Side-chain replacements in a minibinder against Exosporium protein C

The site on Exosporium protein C from Bacillales posed a mixed chemical problem. Its strands and loops placed aromatic rings among hydroxyls, amides and charged groups, mostly acidic, so a partner had to cover nonpolar surface without stranding polar groups away from water. The starting binder was a helical protein of 94 residues. All structures and binding outcomes here were predicted, and none was measured.

Target sequence: MNSCEKNCSCERCKPCNVPVSGVMKAIDKCNITQVQPPSIVENFVFNVQEGFVESDFFTLTLPSITLTGNQKVRLEVSSQVGALTTSGPTFYIEDIYLTLNRNALPLNTNAGTNVETRIFSSMVKVNPVDNQNFTTLITLLHVDNPGPGVYTYSVDVRNESQNIEDPFIISTIITATIYNA

Starting binder: MNPGDFFEAAIRMLKRLQKASDKKMAKKVQEQIDLAEDALKNVGKLSLKEVEDIAEEVLDWAQKNADKMDKRKVTRLIKMIQNFLKNLRIVMAN

Predicted complex (target, then binder):
């Protein structure tokens, strides 16, 4: 009679922190059960990009994708956004959003909020009497699991910055990676 | 896509266009601002087709009056609405 009585000191009682393939997740449990490896991951990658756009609102849409079985989609967005600042004020406010849509509707989290990224900051100008450009990089990463079906994903890029004129979007890319989980 | 975000952007661009316009054109731009603001207020009740129709109305107005307005600002507005309509129509077709 021995050894495991004092606590779960044997190796099989320790937490099992095993990264999962494709999308790593930690498994924290203390038991004797062996952890099965994750399923085979197959990736299909689709992207669309757009160059320079003179606008404070722009939507970029992927071709429709088809999900089957247990497939999920990882959405990755990168956008470089800017504006000419207004002469006079000593500061400007960056206020920029990326918002994901599925089939024309905003994607929501389980909590019912939009799947989006926001940059919101007050920026001091080097020379308030001159117009100057700013540029900033905004990104968004999301995994969607809507089940089997045909889906059209898009991203809205919004520049709601203050004390600016001539907003622009330098480049935007949205990438969808389809994988089995 | 969020039609509310589009209408908010359209209102911002129309207001910039209005500031660059003479008194007569500024009044006409205000009518388009009012149209977009009413659409935004009621956006939860609008179908995608109704959103499309309103966006087309502003686009048609901007195109008809483009030679009477700041060329750069009206071109920005036109291109923004065209991009929105292109993407809205892709989604509506699915």
């Amino acid at each position: 009679m021995n050894s495991c009585e004092k606590n779960c000191s044997c190796e099989r009682c320790k937490p099992c922190n095993v990264p999962v393939s494709g999308v790593m997740k930690a498994i924290d449990k203390c038991n004797i059960t062996q952890v099965q490896p994750p399923s085979i991951v197959e990736n299909f990658v689709f992207n669309v990009q757009e160059g320079f756009v003179e606008s404070d609102f722009f939507t970029l849409t992927l071709p429709s994708i088809t999900l089957t079985g247990n497939q999920k989609v990882r959405l990755e967005v990168s956008s470089q956004v800017g504006a000419l600042t207004t002469s006079g004020p000593t500061f400007y406010i960056e206020d920029i959003y990326l918002t994901l849509n599925r089939n024309a509707l905003p994607l929501n989290t389980n909590a019912g909020t939009n799947v989006e990224t926001r940059i919101f900051s007050s920026m001091v100008k080097v020379n308030p009497v001159d117009n100057q450009n700013f540029t900033t990089l905004i990104t968004l990463l999301h995994v969607d699991n809507p089940g089997p079906g045909v889906y059209t994903y898009s991203v809205d890029v919004r520049n709601e910055s203050q004390n600016i004129e001539d907003p622009f979007i330098i480049s935007t890319i949205i990438t969808a990676t389809i994988y089995n989980a | 896509m969020n039609p509310g975000d589009f209408f908010e952007a359209a209102i911002r661009m129309l207001k910039r266009l209005q500031k660059a316009s003479d008194k007569k054109m500024a009044k006409k731009v205000q009518e388009q601002i009012d149209l977009a603001e009413d659409a935004l207020k009621n956006v939860g009740k609008l179908s995608l087709k109704e959103v499309e129709d309103i966006a087309e109305e502003v686009l048609d107005w901007a195109q008809k009056n483009a030679d009477k307005m700041d060329k750069r600002k009206v071109t920005r507005l036109i291109k923004m609405i065209q991009n929105f309509l292109k993407n809205l129509r892709i989604v509506m077709a699915n």

Each trial made replacements in the baseline, meaning the best binder up to that point.

Trial 1. D5R+R12K+M13Q+R16K altered helix 1. Binder Asp5 had lain against target Phe57 and paired with target Arg158, both binder arginines had formed salt bridges with target Asp56, and binder Met13 had grazed that aspartate. Predicted affinity turned out higher, and this variant became the baseline. Binder Gln13 hydrogen-bonded to target Asp56, the lysines made only glancing contact, and binder Arg5 lay against target Phe57 and the like-charged Arg158. The new hydrogen bond may have helped offset the lost salt bridges, but no replacement was isolated.

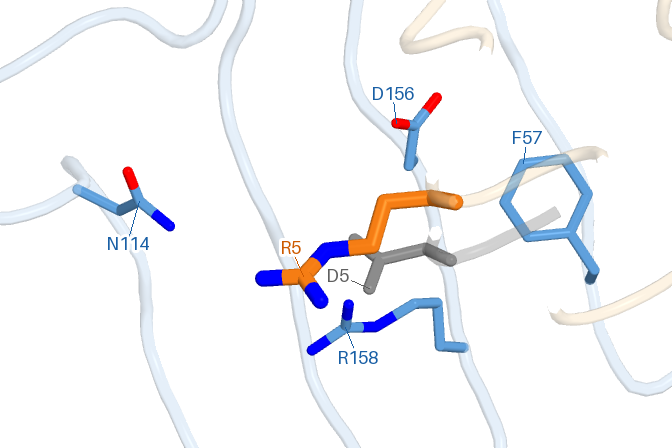
D5R beside target Phe57, Asn114, Asp156 and Arg158, with the old side chain gray, the new one orange and target residues blue. Here and below, any dashes link polar atoms that lie close in one sampled model; only those that persist from model to model count as bonds in the text.

Trial 2. K41D+L48F changed binder Lys41, which had no stable target contact, and Leu48, which rested on target Ala104. Once the pair was introduced, the design became a weaker binder in the prediction, and the baseline stayed. Binder Phe48 still met target Ala104, while binder Val91 lost target Thr152. Either the bulkier ring or the charge reversal could have shifted the fit.

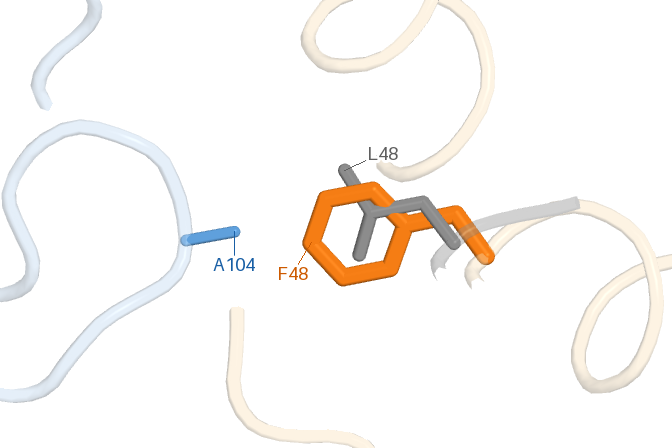
L48F beside target Ala104.

Trial 3. M1Q+F6D+K12Y+K86Y replaced binder Met1, which touched target Thr59 and Ala104, binder Phe6, which touched target Phe57, and two lysines with marginal contacts. Swapping these in left a far weaker predicted binder, which was dropped. No reliable bound arrangement emerged. A carboxylate facing target Phe57 was one plausible cost among several.

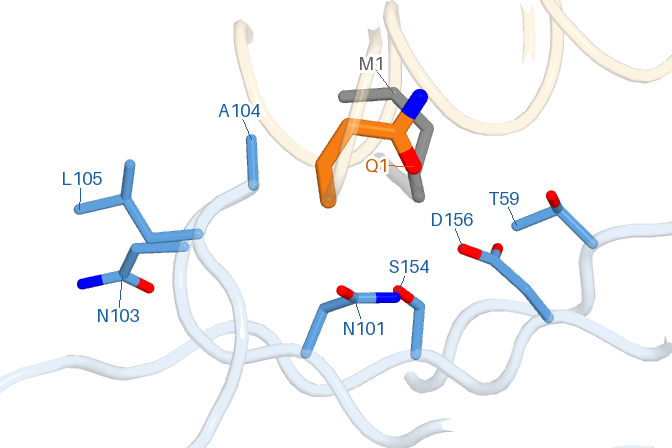
M1Q overlaid on the earlier pose, near target Thr59, Ala104, Ser154 and Asp156.

Trial 4. Q32K+A93K put lysines at two binder positions without lasting target contacts. With both included, modelled binding tracked the baseline closely, and neither was kept. The lysines formed no steady contacts, suggesting that extra positive charge did little without a partner.

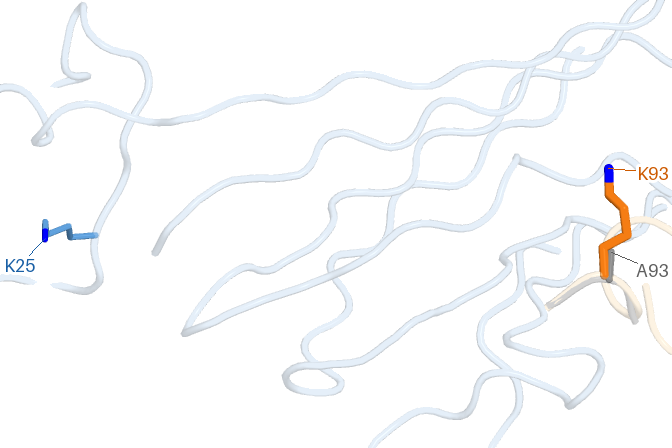
A93K with target Lys25.

Trial 5. M25I+D34E changed two residues of binder helix 2, neither in steady contact with the target. By the model's reckoning, the variant bound about as well as the baseline, which was retained. Both new side chains also stayed out of the interface, which probably explained the tolerance.

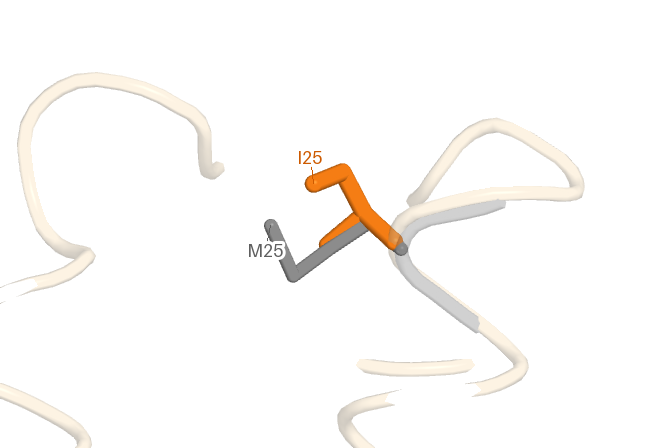
M25I, with no target residue near enough to draw.

Trial 6. W61F+A62L shrank one side chain and enlarged its neighbour in binder helix 3, where neither had engaged the target. Introducing them left predicted binding essentially intact, and the baseline stood. No stable contacts appeared, and the binder seemed to absorb the redistributed bulk.

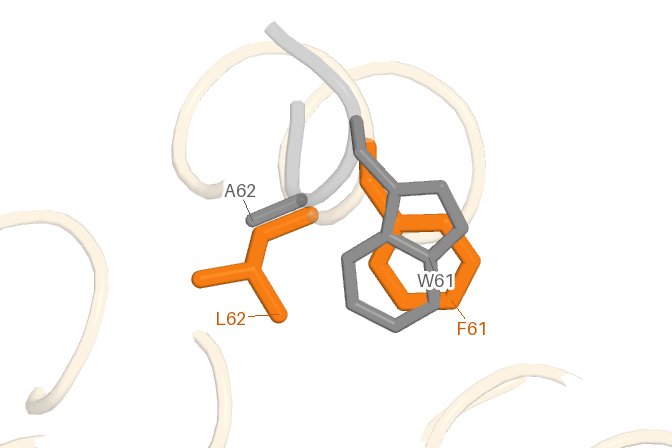
W61F+A62L, with no target residue within drawing range.

Trial 7. R5Y+Q63E replaced binder Arg5, which lay against target Phe57 and Arg158, and binder Gln63, which had no regular partner on the target. Computed affinity turned out higher, and both were carried forward. Binder Tyr5 kept those contacts, extended over target Thr99 and Asp156, and hydrogen-bonded to target Asn114, while binder Glu63 stayed unengaged. The ring probably covered this patch better while removing repulsion from target Arg158.

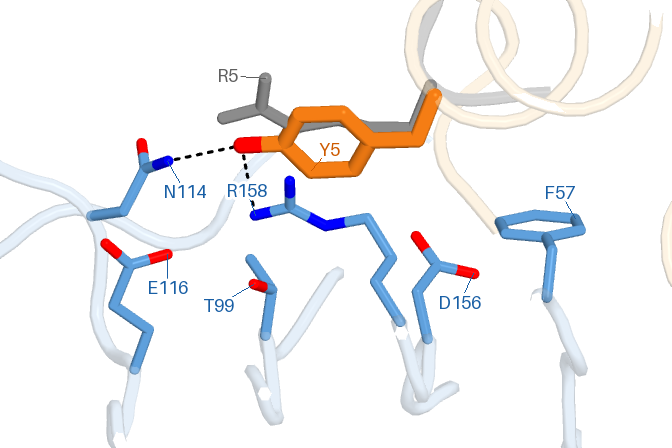
R5Y among target Phe57, Thr99, Asn114, Asp156 and Arg158.

Trial 8. Y5R+Q32K restored arginine in place of binder Tyr5, which spanned the patch around target Phe57, and revisited the noncontacting position 32. With these in place, the design became a weaker predicted binder and was set aside. Binder Arg5 lacked the contacts with target Thr99, Asn114 and Asp156, and binder Lys12 lost a salt bridge to target Asp56. Since Q32K had appeared harmless in trial 4, position 5 was the likely cause.

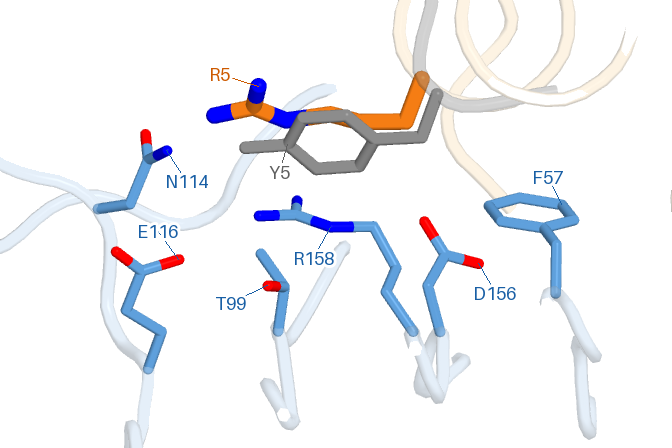
Y5R among target Phe57, Thr99, Asn114, Asp156 and Arg158.

Trial 9. F6W+M80F+N83F+F84K changed binder Phe6 and Met80, both against target Phe57, and binder Phe84, which brushed it. Binder Asn83 had touched target Phe58 and hydrogen-bonded to the backbone of target Thr59. The swap left a much weaker binder by prediction, and it was discarded. The variant could not be placed with confidence. Crowding, a lost hydrogen bond or a partly buried lysine could each have contributed.

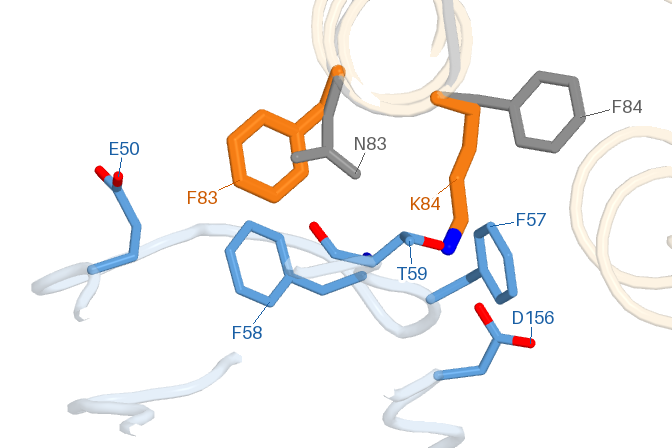
N83F+F84K overlaid on the earlier pose, near target Phe57, Phe58 and Thr59.

Trial 10. Y5R+A93K combined removal of the binder's Tyr5 ring from the target Phe57 patch with a lysine at noncontacting position 93. With these included, the binder was predicted to underperform the baseline, which stayed. Binder Arg5 again covered less of the target and sat near the positive target Arg158. Together with trials 4 and 8, this pointed to tyrosine as the source of the gain in trial 7.

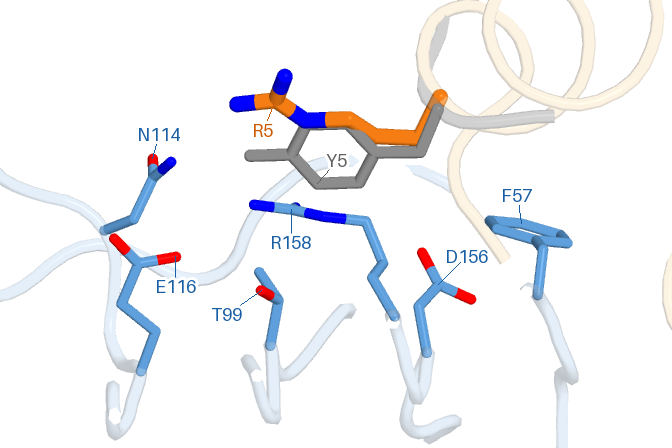
Y5R with target Phe57, Thr99, Asp156 and Arg158.

Trial 11. K12E+R72S+F84P+I90V replaced binder Lys12, paired with target Asp56, and binder Arg72, paired with target Glu54 and Asp166. Binder Phe84 had skimmed target Phe57, and binder Ile90 had rested on target Thr61. The model rated the variant a weaker binder than the baseline, so it was not kept. Binder Glu12 and Ser72 disengaged, Val90 made only faint contact, and Pro84 met target Phe57. Lost salt bridges were a likely cost, though proline may also have strained helix 4.

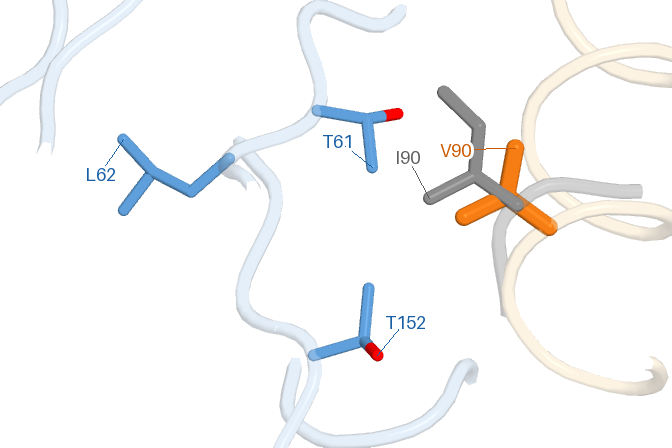
I90V beside target Thr61, Leu62 and Thr152.

Trial 12. M1R+K12R+R72Y+M80N changed binder Met1 (on target Thr59 and Ala104), Met80 (on target Phe57) and the salt-bridging Lys12 and Arg72. Introducing the set sharply lowered predicted binding, and the baseline held. There was no dependable complex to inspect. Because the starting binder had accommodated Arg12, suspicion fell more on the lost methionines and the lost charge at position 72.

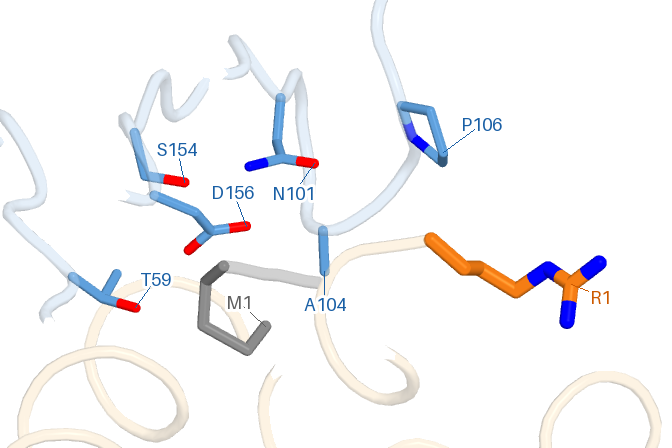
M1R overlaid on the earlier pose, near target Thr59, Ala104, Ser154 and Asp156.

Trial 13. Y5F+N87S removed the binder hydroxyl that bonded to target Asn114 and shortened binder Asn87, which hydrogen-bonded to target Thr59 and Thr61. Predicted affinity came out higher, giving a new baseline. Binder Phe5 still covered target Phe57, Thr99, Asp156 and Arg158. Binder Ser87 gave up the bonds to the target backbone but kept one to the target Thr61 side chain. The tyrosine hydroxyl thus seemed dispensable, although the contacts did not explain the gain.

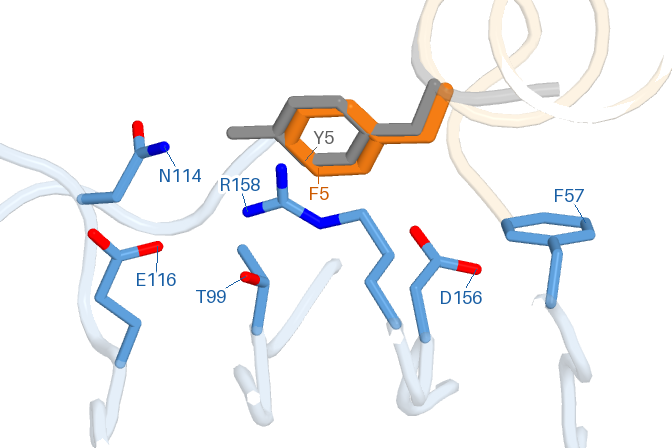
Y5F among target Phe57, Thr99, Asn114, Asp156 and Arg158.

Trial 14. L48F+M80H replaced binder Leu48, against target Ala104, and binder Met80, against target Phe57. Once both were introduced, the modelled binder became far weaker and was dropped. Binder Phe48 and His80 kept those partners, and His80 added a hydrogen bond to target Ser55, but binder Phe5 lost target Thr99 and Asp156. A rigid, polar ring may have disturbed the fit, though L48F had also accompanied the decline in trial 2.

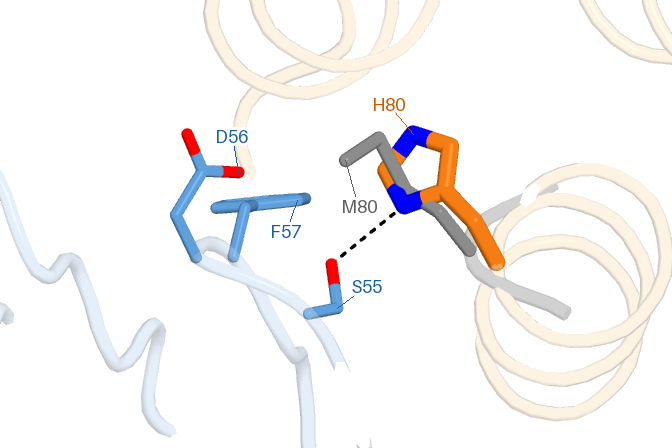
M80H beside target Ser55, Asp56 and Phe57.

Trial 15. A9I+M80I put branched side chains in place of binder Ala9 and Met80, both in contact with target Phe57. Swapping them in left a much poorer predicted binder, and the baseline remained. Both isoleucines touched target Phe57, but binder Phe5 and Phe6 no longer did. Bulk near the helix backbones may have wedged those rings away.

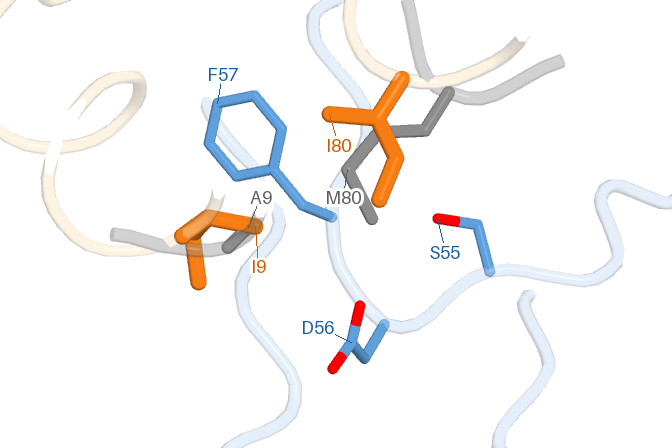
A9I+M80I beside target Ser55, Asp56 and Phe57.

Trial 16. P3R+F5M+R76H+N83S replaced binder Pro3, which grazed target Ala104, and binder Phe5 on the target Phe57 patch. Binder Arg76 and Asn83 had hydrogen-bonded to the target backbone at Pro167 and Thr59, respectively. With this set included, computed binding fell far below the baseline, and the set was rejected. The binder's placement was too uncertain to assign contacts. Losing the ring and shortening both hydrogen-bonding side chains were plausible causes that could not be separated.

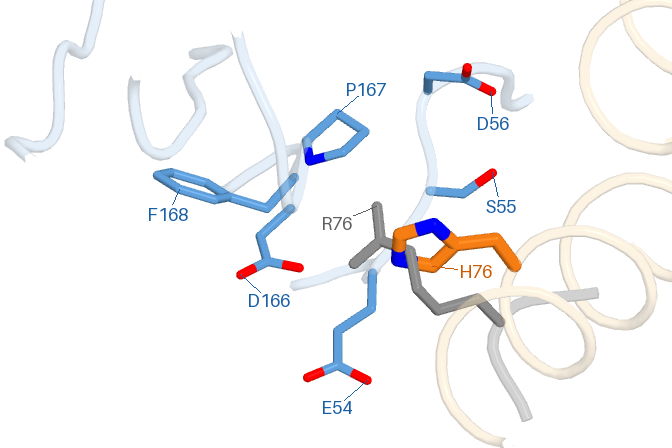
R76H overlaid on the earlier pose, near target Glu54, Asp166 and Pro167.

The best design came from trial 13 and carried D5F+R12K+M13Q+R16K+Q63E+N87S relative to the start. It was predicted to bind far better than the starting binder, with a confidently modelled interface.

Final binder: MNPGFFFEAAIKQLKKLQKASDKKMAKKVQEQIDLAEDALKNVGKLSLKEVEDIAEEVLDWAEKNADKMDKRKVTRLIKMIQNFLKSLRIVMAN

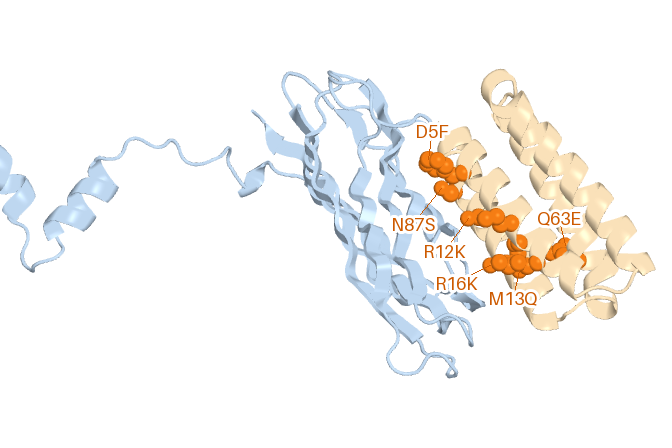
The whole final complex, with the target pale blue, the binder pale orange and side chains that differ from the start as orange spheres.

The predictions favored a close nonpolar fit around target Phe57, built from binder Phe5, Phe6, a small Ala9 and a flexible Met80. The evidence was clearest at position 5, where an aromatic ring outperformed arginine. Around this cluster, the favored binder kept Met1 and Leu48 on target Ala104, positive Lys12 and Arg72 opposite target Asp56 and Asp166, and hydrogen bonds from Arg76, Asn83 and Ser87 to target Pro167, Thr59 and Thr61. The predictions disfavored variants that crowded target Phe57 or made its nonpolar partners polar, and those that removed the salt bridges at binder positions 12 and 72 or the bonds from positions 76 and 83, although all these changes came in combinations. Replacements confined to positions outside the interface made little predicted difference.